Scientist: The target is a putative restriction endonuclease domain-containing protein from the Bacteroidota/Chlorobiota group.

Its sequence, possibly a single domain, is: MAEADMLRKHENVELIDGQLIPMSPVGDPHVSCVNHLTRLLVERTTSNVMVSVQNPLRIDAHNAPEPDVVVTTQHDGAPTPATTLLVVEVSDTTLTYDRDVKLPLYAEAEIPEVWIVNLEARQVEVYRDPSGPDYTVRLLRDAPATVDVAALPDIAPMAVSSMLPPEDAANASPERTIDSDST

The starting 68-residue minibinder is: QKVPSPAMKKQIAETRRGFLADDWSAFQKNLGKLLSDNFSDPDERAKFQNELIQALKAEKARLEAARQ

Predicted starting complex, target first:
């Protein structure tokens, strides 16, 4: 009935710049990537860090985004900028929003490291050293590379391929091309 | 320390089964429902989530050691 529909309209929201923003629907590749990342991080970290999923990151009175994965120091409560070591955003259809809205918010909040996992490109964008709305260290990692967490040098680097859903065999199909190149 | 309700105890058991079986999709789905059904305060939710994960990691390590 209409009442049940109204109750469900606001189940998944983030607080961004004082506004409740509905989160985009997620597909199977996004779910798979979050599952792989959570497993890798939970298994490799010790009790002195926490891995939070589906919890808001409390930046201030007007901003509590909900990152896909957050790694924090051990503390009581939800993630805050003071406790956060890593934020991970997994992007399929949200890449522009994650880069242009959420990343500057994290940088202004002094989050020390952010990953944007670009599912379409099968790449991890690594951002470190926040300065105002920007990160001054920007790295790109793809499939034979690994990614480390700067604040956690003791955990093994994670292979980009281990974070991503498996490639389909169809992606290996040859395509017709006309090679004509002039410089 | 608060004692979980019978419904919450069932949700904990379902979450535990997924974790110990390395079924991370089931684990995260069941954990999400466990947290949303029982904790409205994000601070309490995060604390419980961390305590549960650490307990499950310790249990899994004990079970793996016992196989030797």
């Amino acid at each position: 009935m209409a009442e049940a529909d109204m109750l469900r309209k606001h189940e998944n929201v983030e607080l961004i710049d004082g506004q409740l923003i509905p989160m985009s629907p997620v597909g199977d590749p996004h779910v798979s990537c979050v599952n792989h990342l959570t497993r890798l991080l939970v298994e490799r970290t010790t009790s002195n860090v926490m891995v939070s999923v589906q919890n808001p990151l409390r930046i201030d009175a007007h901003n509590a985004p909900e990152p896909d994965v957050v790694v924090t120091t051990q503390h009581d409560g939800a993630p805050t900028p003071a406790t956060t070591l890593l934020v991970v955003e997994v992007s399929d259809t949200t890449l522009t929003y994650d880069r242009d809205v959420k990343l500057p918010l994290y940088a202004e909040a002094e989050i020390p490291e952010v990953w944007i996992v670009n599912l379409e490109a099968r790449q991890v964008e690594v951002y470190r050293d926040p300065s105002g709305p920007d990160y001054t260290v920007r790295l790109l990692r793809d499939a034979p590379a690994t990614v480390d967490v700067a604040a956690l040098p003791d955990i093994a680097p994670m292979a980009v391929s281990s974070m991503l859903p498996p490639e389909d065999a169809a992606n290996a199909s040859p395509e017709r091309t006309i090679d004509s190149d002039s410089t | 320390q608060k004692v979980p309700s019978p419904a919450m105890k069932k949700q904990i058991a379902e979450t535990r089964r997924g974790f110990l079986a390395d079924d991370w999709s089931a684990f995260q789905k069941n954990l999400g429902k466990l947290l949303s059904d029982n904790f409205s305060d994000p601070d309490e939710r995060a604390k419980f989530q961390n305590e549960l994960i650490q307990a499950l990691k310790a249990e899994k390590a004990r079970l793996e050691a016992a196989r030797q």

Where does it sit?

Colleague: Across the target helix bearing Asn35, Thr38 and Val42, the strand from Val49 to Val53, and loops including Asn55, Arg58 and Ala78. All structures and binding outcomes here are computed, not measured. Mutations are always in the binder, and their contact partners belong to the target.

Scientist: In binder helix 3, Ala46 rests against Gly77 and Ala78, and Gln49 hydrogen-bonds to Asn55. How would you describe the impact of Ala46Thr + Gln49Tyr?

Colleague: Negative, by prediction, so the starting design stays the current lead. The mutant has no reliable placement. Either larger side chain might crowd the interface.

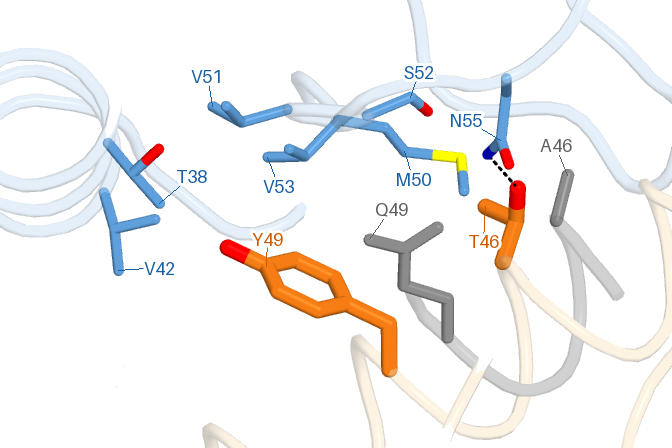
Ala46Thr + Gln49Tyr with target Met50 to Val53 and Asn55; old side chains are gray, new ones orange and target residues blue. Each close-up shows one of several predicted models, with close polar atoms joined by dashes; only those that persist from model to model count as bonds in the text.

Scientist: On that helix, Asp43 forms a salt bridge with Arg58, touches Gly77 and hydrogen-bonds to Ala78's backbone, while Arg45 bonds to Asn55. Is Asp43Leu + Arg45Phe a poorer binder?

Colleague: Yes, it is predicted to be poorer. Its position is uncertain, but neither hydrophobic replacement could supply those polar bonds.

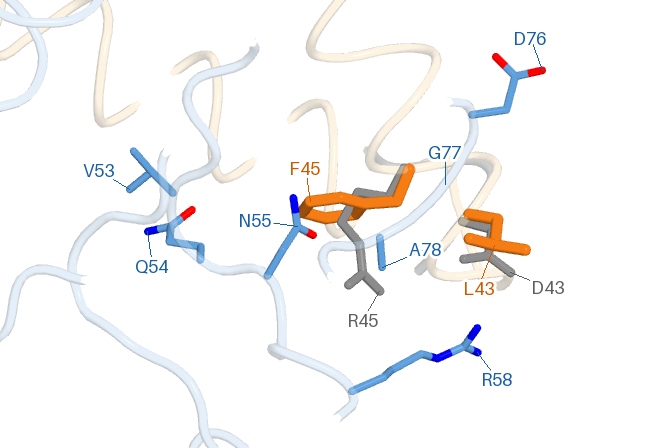
Asp43Leu + Arg45Phe, overlaid on the earlier pose, with target Asn55, Arg58 and Ala78.

Scientist: Trp24, in helix 2, lies against Thr38, Arg39 and Val42. Does Trp24Tyr + Asp43His, which also replaces Arg58's partner, impair binding?

Colleague: Yes, modelled binding is impaired, with no dependable pose. The smaller ring, the lost negative charge or both could be responsible.

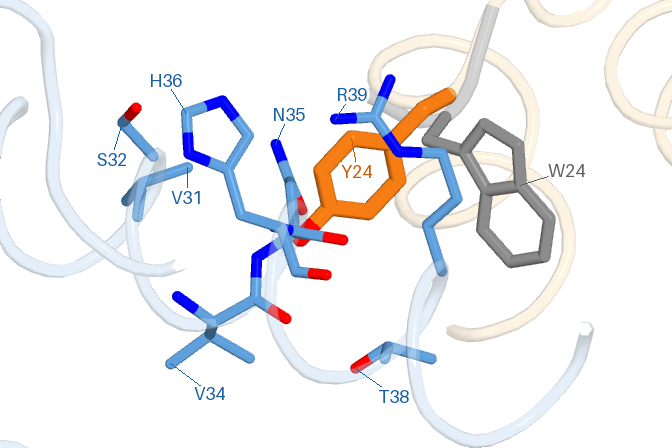
Trp24Tyr, overlaid on the earlier pose, with target Asn35, Thr38 and Arg39.

Scientist: Does Asp43Gln alone, at that salt bridge, strengthen or weaken binding?

Colleague: It is predicted to weaken it, and the contacts are unresolved. Glutamine is polar but neutral and longer, suggesting that aspartate's charge or short reach matters beside Arg58.

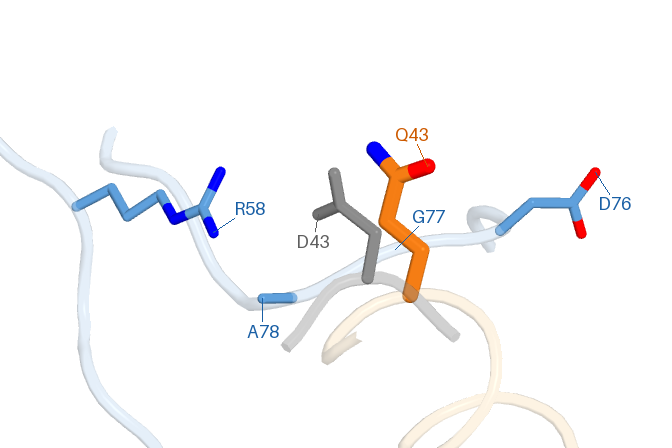
Asp43Gln with target Arg58, Gly77 and Ala78.

Scientist: The binder's loop residue Asp22 sits near the similarly charged Glu43, and Ala46 meets Gly77 and Ala78. What is the effect of Asp22Leu + Ala46Leu?

Colleague: The expected effect is negative, with no clear docking arrangement. Crowding at position 46 may outweigh any relief from repulsion, though neither mutation is isolated.

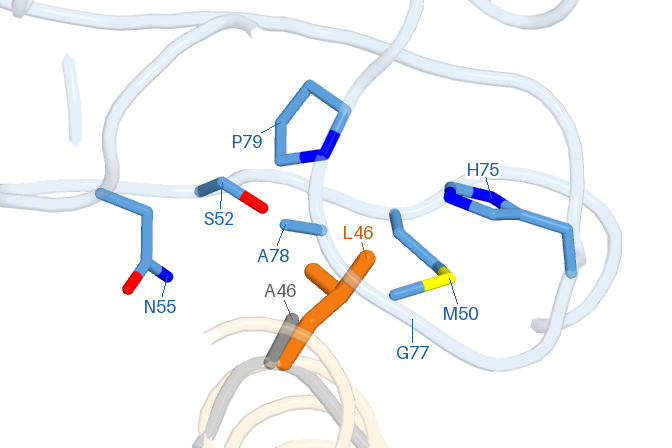
Ala46Leu, overlaid on the earlier pose, with target Gly77, Ala78 and Pro79.

Scientist: Pro42, at the start of helix 3, touches Pro56. Is Pro42Ile a poorer binder than the current lead?

Colleague: No, it is predicted to be far better and becomes the current lead. Isoleucine keeps the Pro56 contact and reaches Arg58 and Ala78, while binder Lys47 gains a salt bridge with Asp76. The branched hydrophobic side chain probably fills the space between these target loops more fully.

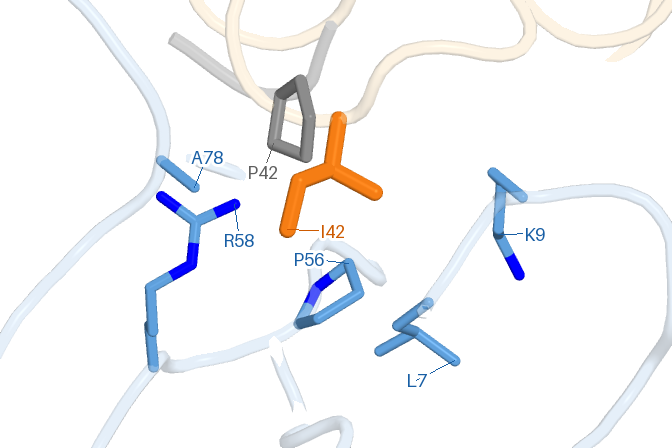
Pro42Ile with target Pro56, Arg58 and Ala78.

Scientist: Loop residue Asp41 grazes Arg8. Arg45 now touches Lys9 and bonds to Asn55 and the backbone of target Gln54. Does Asp41Glu + Arg45Leu impair binding?

Colleague: Yes, severely, in the prediction. No trustworthy pose emerges. Losing arginine's hydrogen bonds is a plausible cause, although Glu41 may contribute.

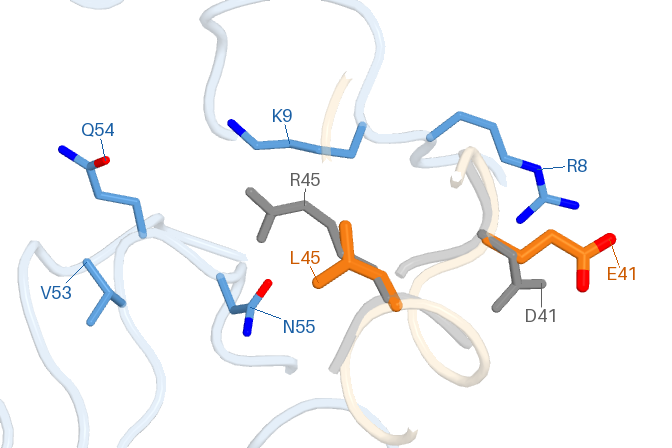
Asp41Glu + Arg45Leu, overlaid on the earlier pose, with target Arg8, Lys9 and Asn55.

Scientist: Further along helix 3, binder Gln54 touches Ser47, while Lys57 lies against Val42 and bonds to the backbones of Val42 and Thr45. Does Gln54Val + Lys57Arg strengthen or weaken binding?

Colleague: It is predicted to weaken it greatly, leaving the placement unclear. Valine suits helices poorly, and arginine's broader tip may fit differently from lysine's, so either could matter.

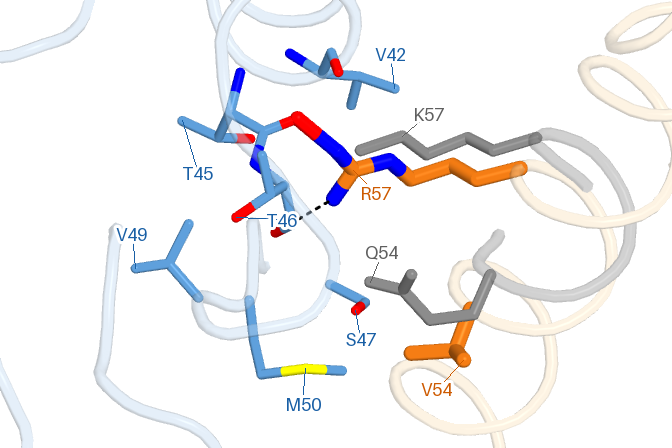
Gln54Val + Lys57Arg with target Val42, Thr45 and Ser47.

Scientist: Loop residue Ser40 brushes Arg8, Lys9 and His10, and Ile53 in helix 3 contacts Val42. What impact does Ser40Lys + Ile53Leu have?

Colleague: A strongly negative one, as computed, without a settled pose. Lysine may be repelled by that basic stretch, and leucine's different branching may fit Val42 less well.

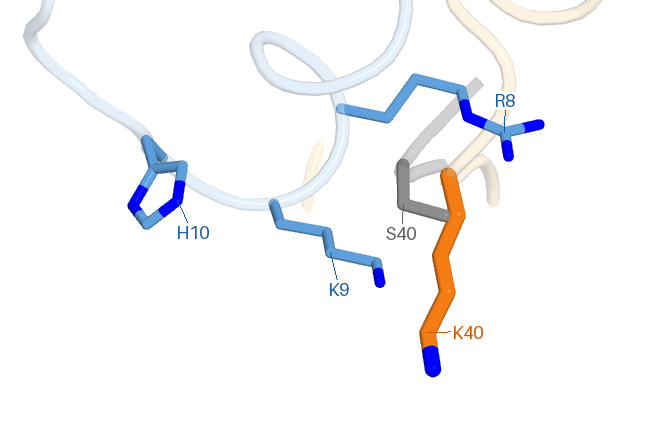
Ser40Lys with target Arg8, Lys9 and His10.

Scientist: Gln54Tyr + Lys57Tyr replaces the side chains meeting Ser47, Val42 and Thr45. Is this mutant a poorer binder?

Colleague: Yes, it is modelled as poorer, and the binder shifts. Tyr54 contacts Val42, Met50 and Val51, bonding to Thr45 and Val51's backbone. Tyr57 bonds to Asn35's backbone and covers Thr38, Arg39 and Val42, while binder Trp24 trades Thr38 for Asn35. The rings may make their contacts by displacing a more favorable arrangement.

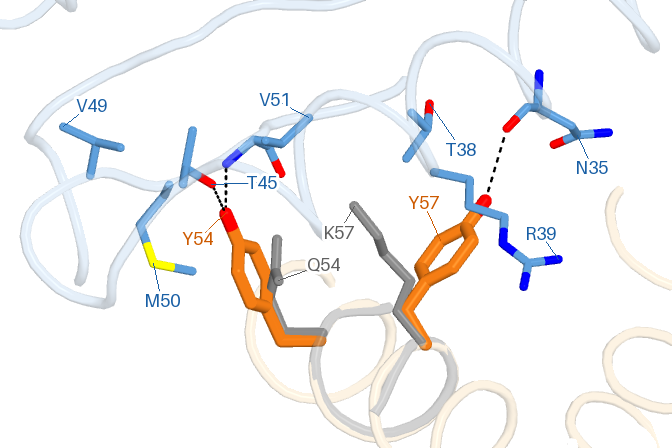
Gln54Tyr + Lys57Tyr, with the old binder overlaid on the new pose, beside target Asn35, Thr38, Thr45 and Val51.

Scientist: Asn50, in helix 3, leans on Met50. Does Asn50Lys impair binding?

Colleague: Yes, predicted binding falls sharply. Yet lysine keeps the Met50 contact, bonds to His75's backbone and forms a salt bridge with Asp76, while binder Gln54 gains a bond to Gln74. These contacts don't explain the decline.

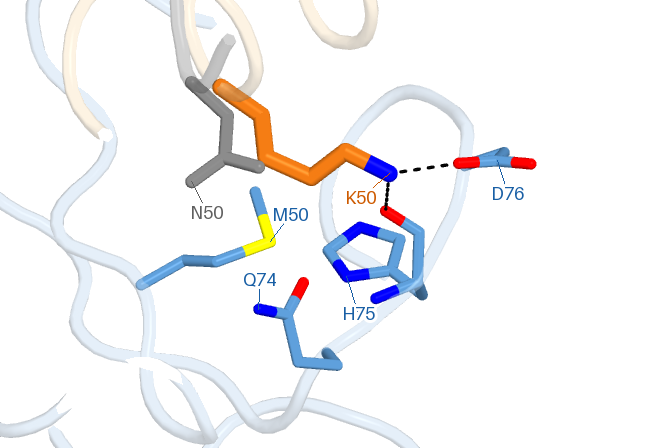
Asn50Lys with target Met50, His75 and Asp76.

Scientist: In helix 2, Ser25 skims Asn35, and Ser36 has no consistent partner. Does Ser25Gly + Ser36Asn strengthen or weaken binding?

Colleague: It is predicted to strengthen it, so both mutations join Ile42 in the current lead. Gly25 still only skims Asn35, and Asn36 just reaches Lys9 and His10. Such faint contacts leave the reason unclear.

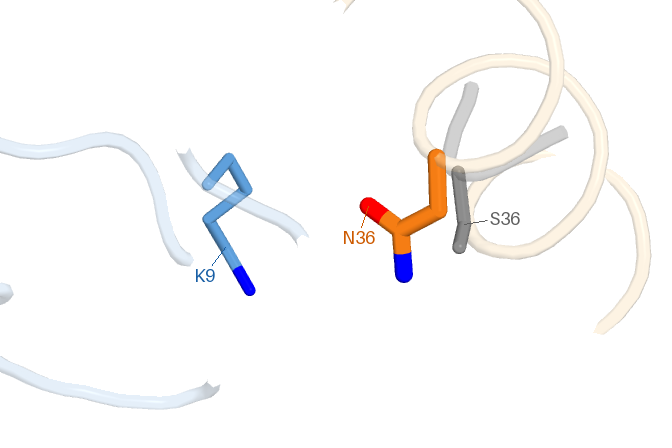
Ser36Asn with target Lys9.

Scientist: Arg45 bonds to target Gln54 and Asn55 but lies against the positive Lys9, and Ile53 still meets Val42. How would you describe the impact of Arg45Asp + Ile53Val?

Colleague: Very negative, by prediction, with no reliable geometry. Aspartate might complement Lys9, but its side chain cannot donate arginine's hydrogen bonds, and valine offers Val42 less surface.

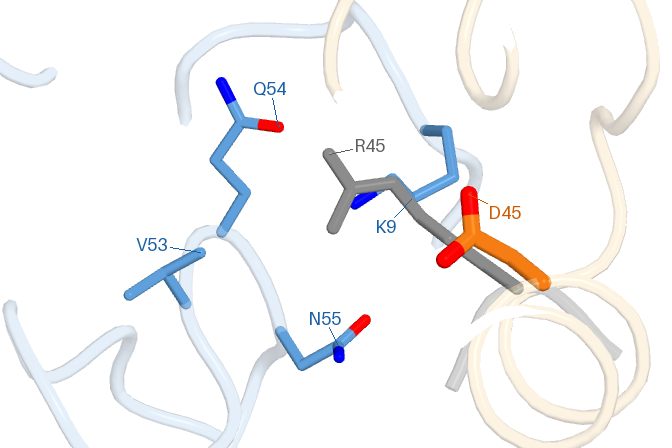
Arg45Asp with target Lys9, Gln54 and Asn55.

Scientist: Lys57Leu replaces the lysine bonded to the Val42 and Thr45 backbones. Is it a poorer binder?

Colleague: Yes, it is expected to be much poorer and cannot be placed with certainty. Leucine has no amino group to offer backbone carbonyls, suggesting that hydrophobic contact alone is insufficient here.

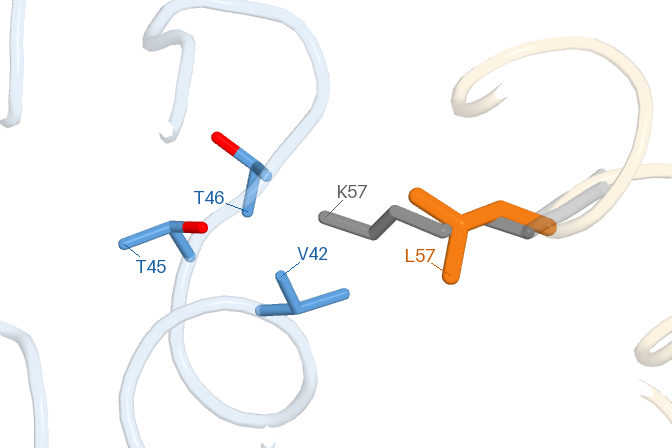
Lys57Leu with target Val42, Thr45 and Thr46.

Scientist: Does Lys57Arg alone, at those same backbone contacts, impair binding?

Colleague: Yes, computed binding is impaired, though less than with leucine. Arginine touches Val42 and bonds to Thr45 and the backbones of Val42, Thr46 and Val49. Binder Gln54 also gains a bond to Ser47's backbone. The added bonds don't account for the loss; perhaps lysine's compact tip fits better.

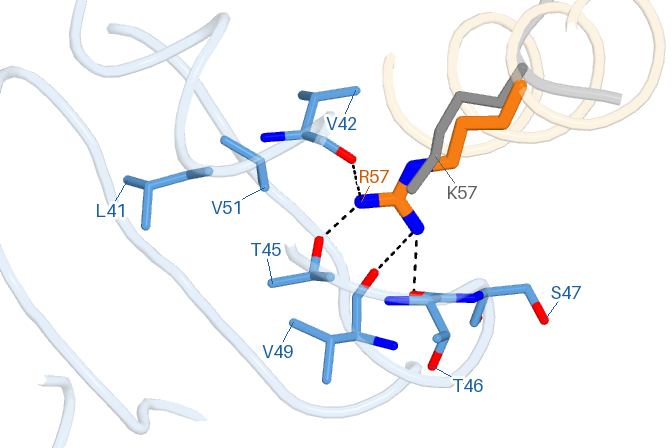
Lys57Arg with target Val42, Thr45, Thr46 and Val49.

Scientist: Arg45 and Gln49 both bond to Asn55, and to the target backbone at Gln54 and Val53 respectively. Does Arg45Asp + Gln49Tyr strengthen or weaken binding?

Colleague: It is predicted to weaken it markedly. The new contacts are uncertain, but changing both residues probably dismantles that polar network.

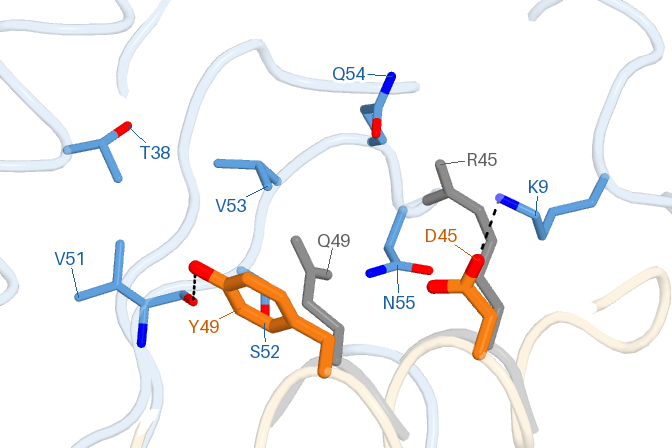
Arg45Asp + Gln49Tyr with target Val53, Gln54 and Asn55.

Scientist: Trp24Asn + Arg45Trp replaces the ring over Thr38, Arg39 and Val42, along with the arginine bonded to Asn55. What is its impact?

Colleague: Strongly negative in the prediction, with no convincing pose. Asparagine likely covers too little of the target helix, and tryptophan is unlikely to reproduce arginine's bonding.

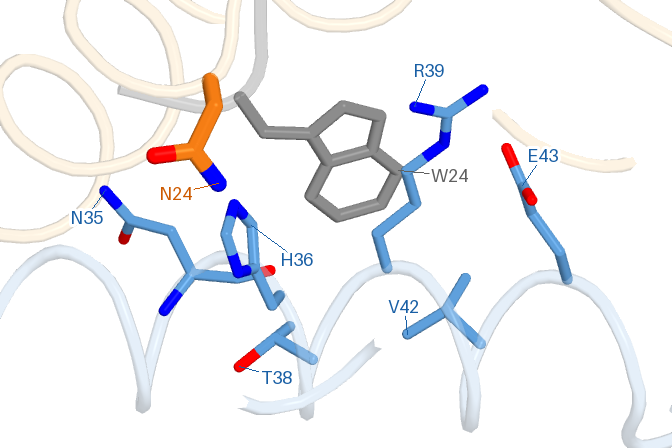
Trp24Asn, overlaid on the earlier pose, with target Thr38, Arg39 and Val42.

Scientist: Phe19, in helix 1, rests on Val42. Gln28, in helix 2, touches Asn35 and Thr38 and hydrogen-bonds to the latter. Is Phe19Met + Gln28Val a poorer binder?

Colleague: No, it is predicted to be far better and becomes the current lead. Met19 hardly reaches Val42, and Val28 keeps both contacts without the hydrogen bond. Elsewhere in the binder, Trp24 gains contact with Glu43, Ala46 loses Gly77, and Lys47 loses its salt bridge to Asp76. Smaller side chains may let Trp24 settle better against the target helix, but neither mutation can be credited alone.

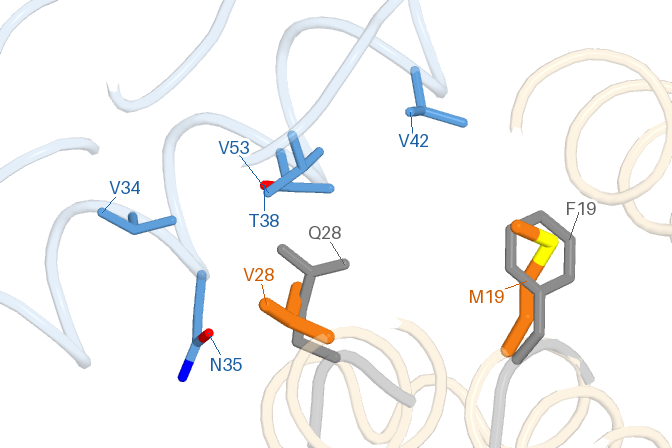
Phe19Met + Gln28Val with target Asn35, Thr38 and Val42.

Scientist: Which design is best overall?

Colleague: The one carrying Phe19Met + Ser25Gly + Gln28Val + Ser36Asn + Pro42Ile. It is predicted to bind far better than the start, with a confidently modelled interface.

Its sequence is: QKVPSPAMKKQIAETRRGMLADDWGAFVKNLGKLLNDNFSDIDERAKFQNELIQALKAEKARLEAARQ

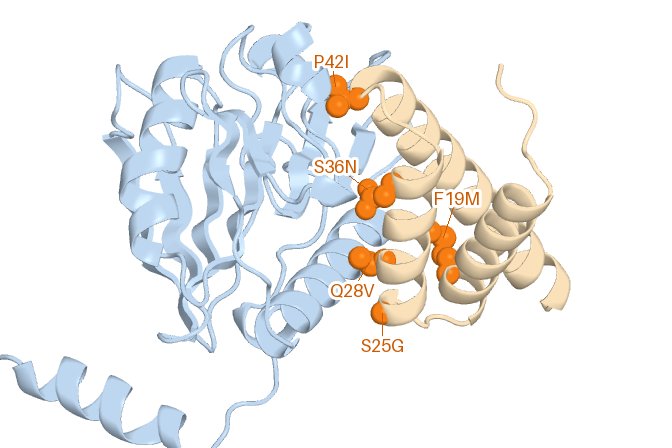
The final complex, with the target pale blue, the binder pale orange and side chains differing from the start as orange spheres.

Scientist: So what does this target want from a binder?

Colleague: The predictions favor hydrophobic packing in two areas. The binder's large Trp24, compact Val28 and branched Ile53 cover the target helix, while Ile42 fits against the loops at Pro56, Arg58 and Ala78.

They also favor specific polar side chains on helix 3: Asp43 for Arg58, Arg45 and Gln49 for Asn55 and the nearby backbone, Asn50 beside Met50 and Gln74, and Lys57 for the Val42 and Thr45 backbones. Single mutations support the choices at binder positions 42, 43, 50 and 57, while the others rest on paired changes and contacts.

They argue against neutralizing Asp43, putting lysine at 50, or exchanging Lys57 even for arginine. More tentatively, they disfavor shrinking Trp24, replacing Arg45 and adding bulk at 46 or 49. Extra hydrogen bonds or salt bridges do not by themselves mean better predicted binding.